Student: What is the target, and how does the starting minibinder sit on it?

Target: MKLAVTFSDGEVFGHFGKTEEFKIYEINDGKIMSSTVKDTGGRGHGDIVNFLKEENIDVLICGGLGNGAKNLIEANGIRLYSGITGSADKVAEEFAAGRLSRCTDANCKEHDDGHDCSCGCH

Starting binder: SQAAIVARRRRIARKAVERALPQLSDENRRFLLYNFRNLTFETEQEFEDFMLVIDFLLKEDEARRAAAANQ

In silico complex, binder last:
Amino acid sequence: MKLAVTFSDGEVFGHFGKTEEFKIYEINDGKIMSSTVKDTGGRGHGDIVNFLKEENIDVLICGGLGNGAKNLIEANGIRLYSGITGSADKVAEEFAAGRLSRCTDANCKEHDDGHDCSCGCH
Amino acid sequence: SQAAIVARRRRIARKAVERALPQLSDENRRFLLYNFRNLTFETEQEFEDFMLVIDFLLKEDEARRAAAANQ
């Protein structure tokens, strides 16, 4: 499967609509098989989603994104993790291992045994 | 000023909607109006999200019309 992460200087980029690059990962059986950085070619606002579709992206990881844009991306068959910060490679590894959760996960408030909230990577 | 920035965002968005509504399919018009019904454009993210979505929906419907014209 293919994962895209909004990308700048090794980090998850904070504004989906302004992202100029994606780091695209090929993932099989919980392992990253390859990765490449692609720029969007100076595409305007509406072309970013078409870029993701042309690249056959299955999953998107990004920083800031509102519900309207989230709903559009998911309506186009792309699974979304938003509100993510940190190293792009680390976040991709956490996703591949099944350790990345969505930011609205109720477990982010858990106190009973010191369990960590995994809304994003460090 | 922040008020001037927000006013500019609202003006641009209003013009974009006015141009888009006659060109959008019923499905895409309903999507746009529902998902952005409560926007104030007080943040850059709200504005960028809106412009991304309206631009995509217009291009999608244009592509559909172009494909139908070639049938």

Tutor: The target is a NifB/NifX family molybdenum-iron cluster-binding protein from Euryarchaeota. All structures and outcomes here are computed predictions, untested by experiment.

The binder leans mainly on its third helix. Its Leu52, Val53 and Phe56 cover a patch including target Phe16, His45, Val49 and Leu72, while its Asp49 hydrogen-bonds to the backbone of target Gly66. At either end, binder Glu44 and Lys59 form salt bridges with target Lys18 and Asp47. From the second helix, Phe31 and Asn35 meet target Asn71. We call the best design so far the template, and each mutant derives from it and is compared with it.

Student: What do Q45I, D49Q and E60N do together?

Tutor: The mutant ranks far lower and cannot be placed reliably. In the template, Gln45 lies against target Gly64 and Leu65, and Glu60 grazes target Asn76. Disturbing Asp49's backbone bond may be the problem, but the replacements aren't separated.

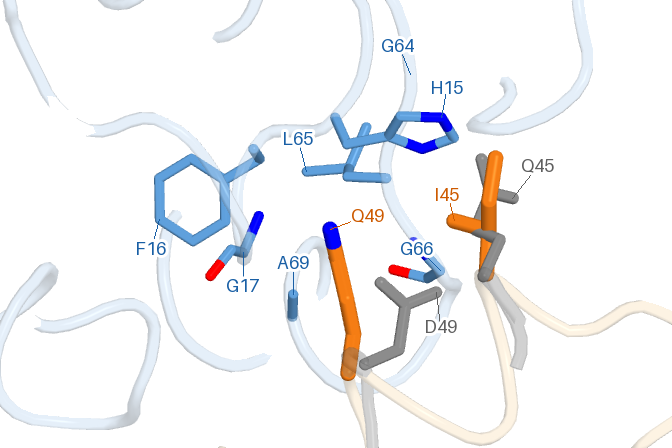
D49Q and Q45I near target His15, Leu65 and Gly66, with old side chains gray, new ones orange and target residues blue. Only one of the repeated predictions is pictured each time, with dashes for its possible hydrogen bonds; some don't hold up in repeat predictions, and the text doesn't count them.

Student: And Q45I alone?

Tutor: It ranks higher and becomes the template. Ile45 keeps target Leu65 and trades Gly64 for His15, perhaps offering them a better nonpolar surface. Neighbours shift too: binder Glu48 takes over the salt bridge to target Lys18, and Asp49 gains a hydrogen bond to target His15.

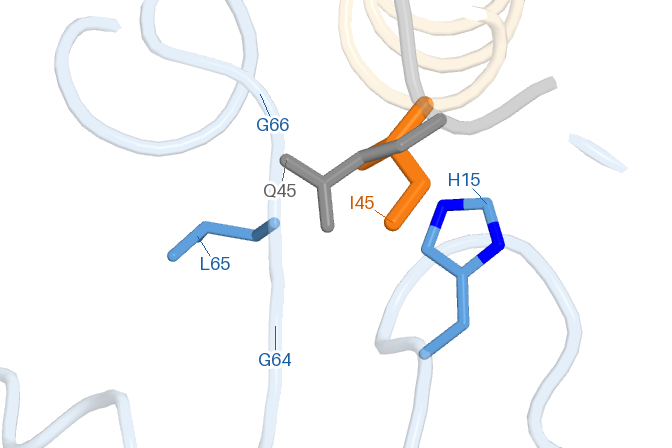
Q45I beside target His15 and Leu65.

Student: What about E46D, next door?

Tutor: It is expected to hurt. Glu46 only brushes target Gly66 and Asn67, whereas the shorter aspartate hydrogen-bonds to the latter's backbone. The contacts don't explain the decline.

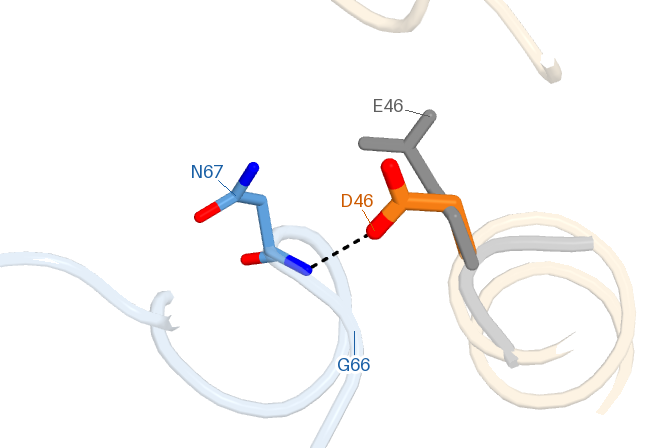
E46D near target Gly66 and Asn67, with the old binder overlaid on the new pose.

Student: How about I45R, E48Y and K59N?

Tutor: That is a much poorer predicted binder, with no dependable placement. It removes the charges paired with target Lys18 and Asp47 and puts a charge where Ile45 meets target Leu65. Any of these could contribute.

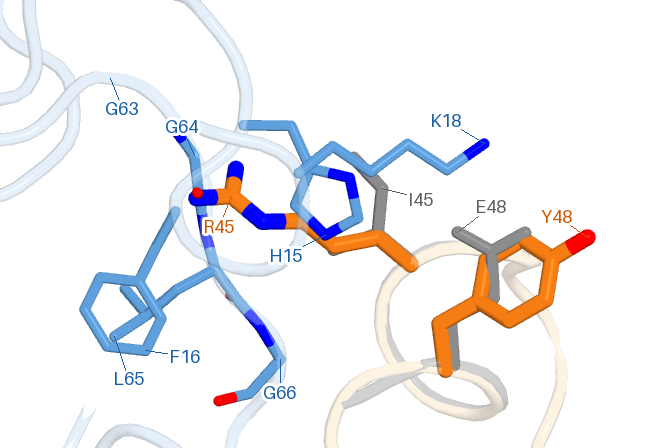
I45R and E48Y overlaid on the earlier pose, near target His15, Lys18 and Leu65.

Student: What does D55G do?

Tutor: It is expected to reduce affinity. Asp55 rests against target Gly46 and hydrogen-bonds to its backbone. Glycine holds no lasting contact and may also loosen the third helix.

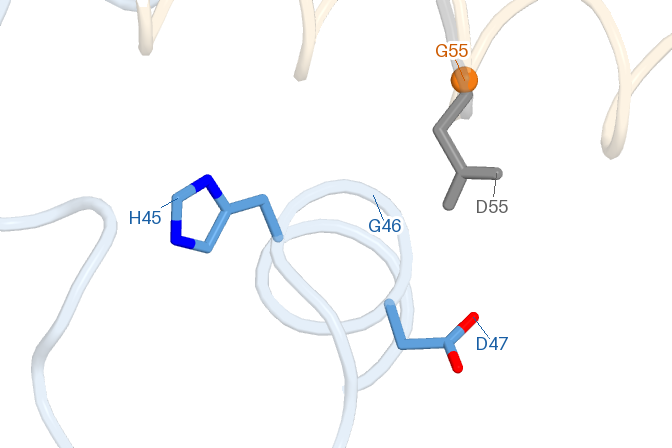
D55G beside target Gly46.

Student: And L39K, in the binder's loop?

Tutor: It ranks far lower. Leu39 touches target Asn67, but with lysine the binder has no trustworthy position. Positive charge may be unwelcome here.

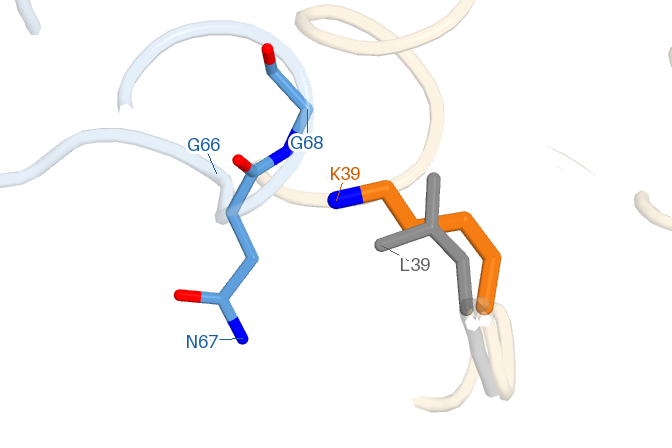
L39K overlaid on the earlier pose, near target Asn67.

Student: What happens with L52N?

Tutor: The mutant is a poorer predicted binder. Leu52 nestles against target Phe16 and His45. Asparagine hydrogen-bonds to the histidine but loses the phenylalanine, and binder Asp55 loses its packing against target Gly46. The new bond apparently cannot repay the lost nonpolar contact.

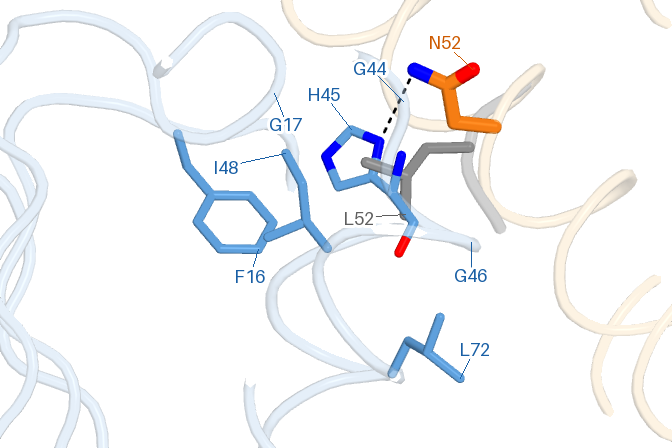
L52N beside target Phe16 and His45.

Student: Suppose we combine D49I, L52Q and D55Q?

Tutor: Predicted affinity falls sharply, and the pose becomes uncertain. Isoleucine cannot make Asp49's hydrogen bonds, Leu52's site turns polar, and the side chain facing target Gly46 lengthens. The blame can't be divided.

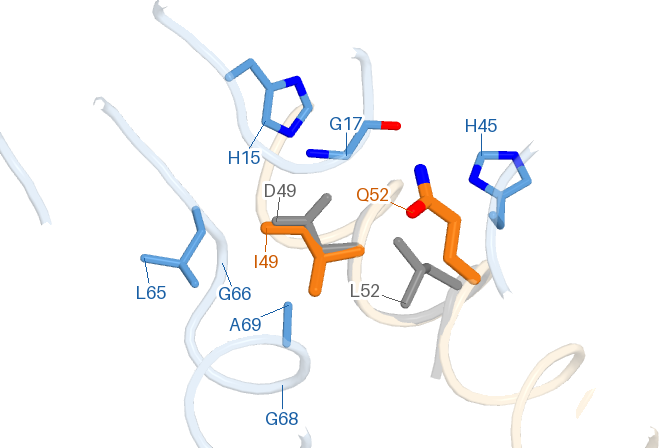
D49I and L52Q overlaid on the earlier pose, near target His15, His45 and Gly66.

Student: And I45Q, L52S and D55A?

Tutor: This ranks much lower, without a reliable pose. Besides restoring Gln45, it shrinks the side chains facing target Phe16, His45 and Gly46, possibly leaving that patch poorly covered.

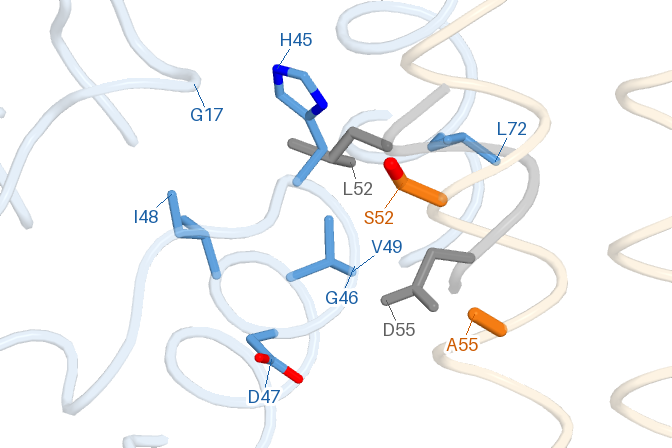
L52S and D55A near target His45 and Gly46.

Student: What about L39D?

Tutor: It is expected to enhance affinity and joins the template. Aspartate gives up leucine's contact with target Asn67 and merely skims target Gly68, so packing doesn't explain the gain. Given the lysine result, this loop may prefer negative charge.

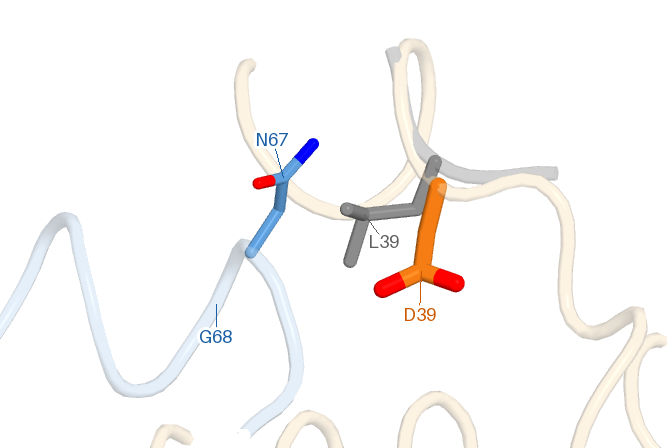
L39D near target Asn67 and Gly68.

Student: How do F31V, D49T and L52Y fare?

Tutor: They are expected to hurt badly, and no convincing complex emerges. Valine removes the ring lying against target Asn71, Leu72 and Ala75, threonine may miss the bond to target Gly66, and tyrosine may crowd Leu52's site.

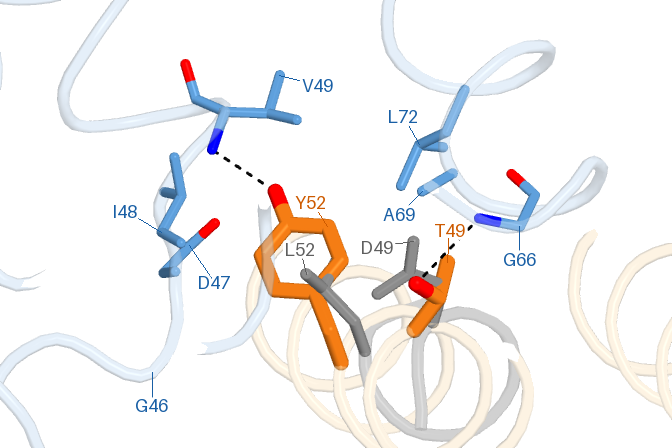
L52Y and D49T near target Val49, Gly66 and Leu72.

Student: And Y34F, E48K and L52I?

Tutor: The mutant ranks far lower. Either ring at binder position 34 scarcely reaches target Asn71. Lys48 sits against target Lys18, replacing a salt bridge with like charges, while Ile52 keeps target His45 but loses Phe16. Both changes are plausible causes.

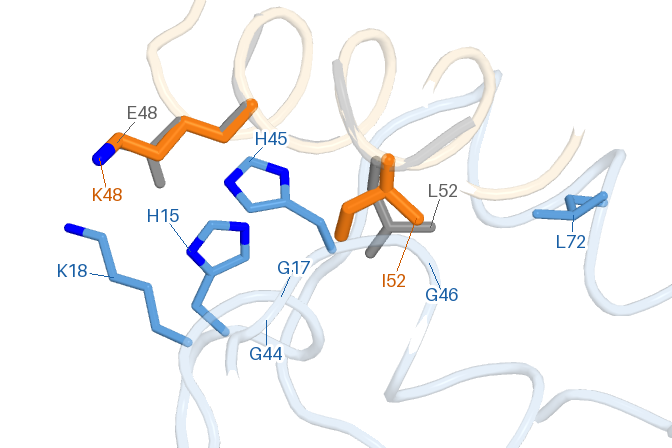
L52I and E48K near target Lys18 and His45.

Student: What of F31W, E48M and F56M?

Tutor: They give a far poorer predicted binder whose position is unresolved. Phe56's ring covers target Val49, Asn50 and Leu72, which flexible methionine may do less well. However, position 31 also grows, and position 48 loses its charge.

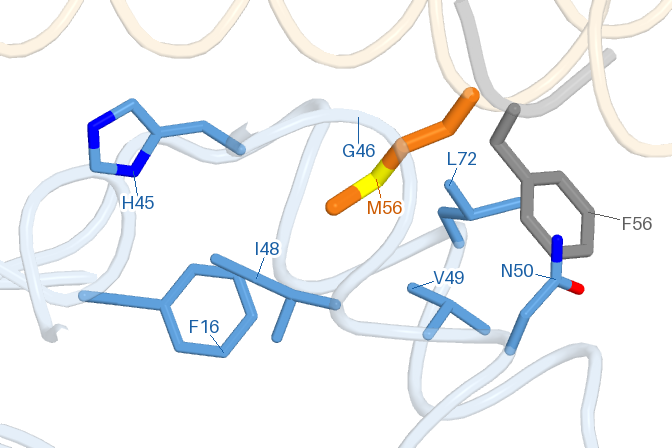
F56M near target Val49, Asn50 and Leu72.

Student: What about Y34F, E48T and D55Y?

Tutor: That ranks lower. Position 34 stays marginal, and Tyr55 adds target Asp47 to the Gly46 contact. Thr48 still touches target His15 but lacks the salt bridge to target Lys18, which may outweigh that addition.

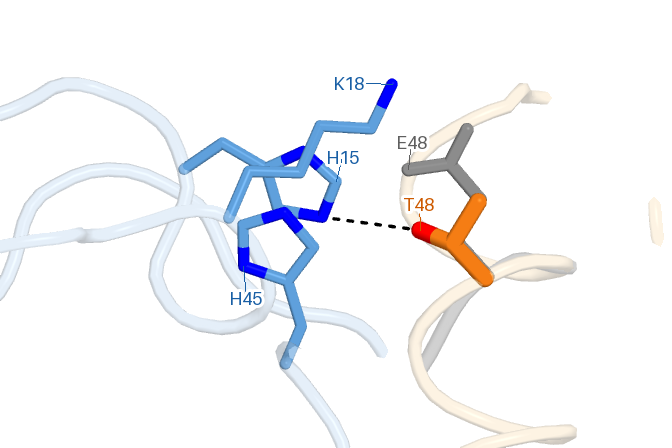
E48T near target His15 and Lys18.

Student: And E18Q, E27K and I45Q?

Tutor: The ranking is about unchanged, so the template stays. Binder positions 18 and 27, in the first and second helices, make no consistent contact. Gln45 keeps target His15 and Leu65 and hydrogen-bonds to the backbone of target Gly64, while Glu48 slips off that histidine. Isoleucine's earlier advantage isn't evident in this combination.

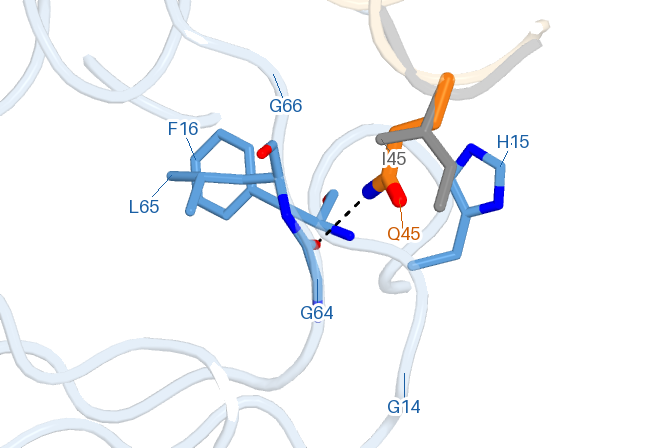
I45Q beside target His15, Gly64 and Leu65.

Student: What does T43S do?

Tutor: It is expected neither to help nor to hurt, and isn't kept. Neither side chain at this loop position steadily engages the target.

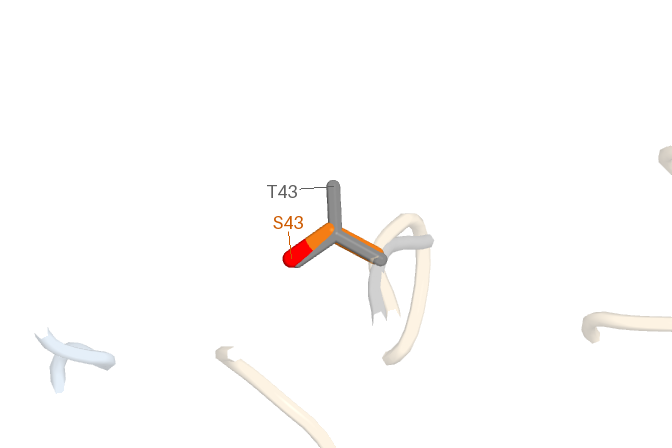
T43S, with no target residue close enough to show.

Student: And I45L?

Tutor: It ranks about level, so Ile45 remains. Leucine meets target His15 and Leu65 and adds Gly64, while binder Glu48 switches from packing to hydrogen bonding with that histidine. The exact branching seems unimportant here.

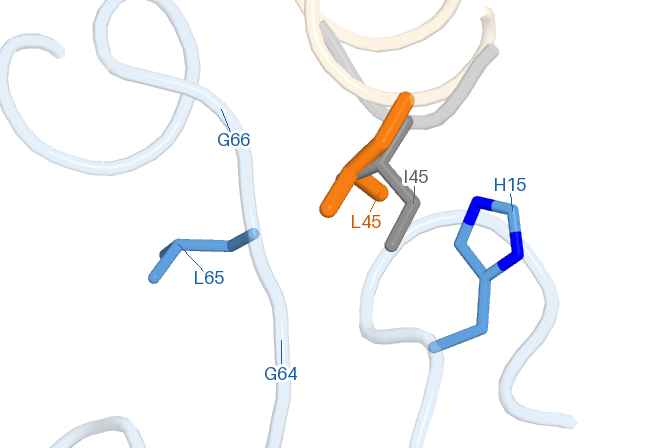
I45L beside target His15, Gly64 and Leu65.

Student: How about K15Q, E27K and K59L?

Tutor: This is a better predicted binder, and all three enter the template. Binder positions 15 and 27 have no persistent target contact before or after. Leu59 rests against target Asp47 where lysine formed a salt bridge, so that bridge appears dispensable. Leucine may favor the helix, or the altered charges may matter, but no single replacement can take the credit.

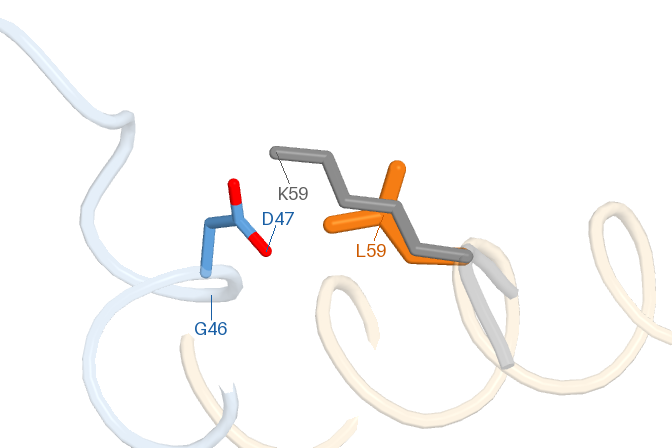
K59L near target Gly46 and Asp47.

Student: And N35S, D49N and F56H?

Tutor: They are expected to reduce affinity greatly, leaving the pose in doubt. Serine may fall short of Asn35's hydrogen bond to target Asn71. Asparagine removes the charge from Asp49, which bonds to target His15 and Gly66, and histidine brings a more polar ring to target Val49 and Leu72.

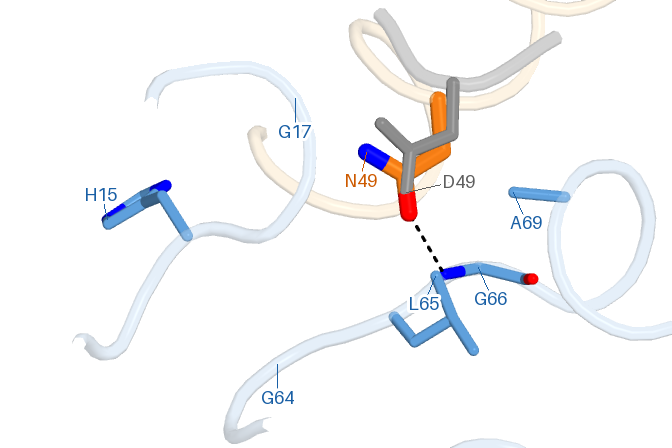
D49N near target His15 and Gly66.

Student: Which design is best overall?

Tutor: The one carrying K15Q, E27K, L39D, Q45I and K59L. It ranks far higher than the start and has a confidently predicted interface.

Final binder: SQAAIVARRRRIARQAVERALPQLSDKNRRFLLYNFRNDTFETEIEFEDFMLVIDFLLLEDEARRAAAANQ

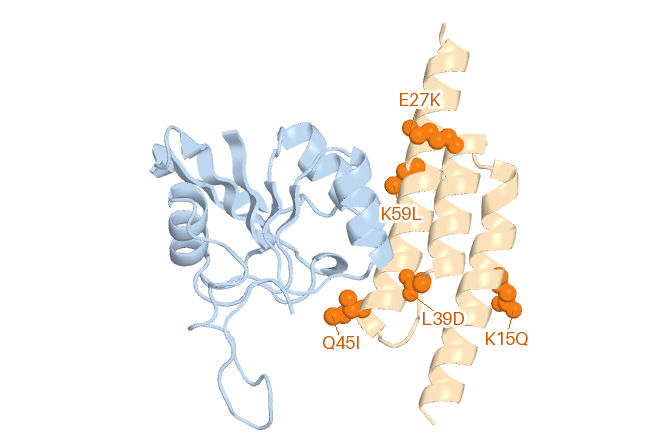
The final complex, with the target pale blue, the binder pale orange and side chains that differ from the start as orange spheres.

Student: So what does this target want from a binder?

Tutor: The predictions favor a helix with a nonpolar centre: Leu52 against target His45, and Val53 and Phe56 around target Leu72, supported by Phe31. Alongside, they favor acids, with Asp49 bonding to target His15 and Gly66, and Glu48 pairing with target Lys18. The case for those acids and both phenylalanines rests on contacts and combined replacements, and for Val53 on contacts alone.

At the binder's edges, isoleucine or leucine suits position 45, aspartate suits 39, glutamate suits 46, and leucine is accepted at 59. The predictions argue against lysine at 39, aspartate at 46, asparagine at 52 and glycine at 55, and against assuming that an added hydrogen bond means a better design.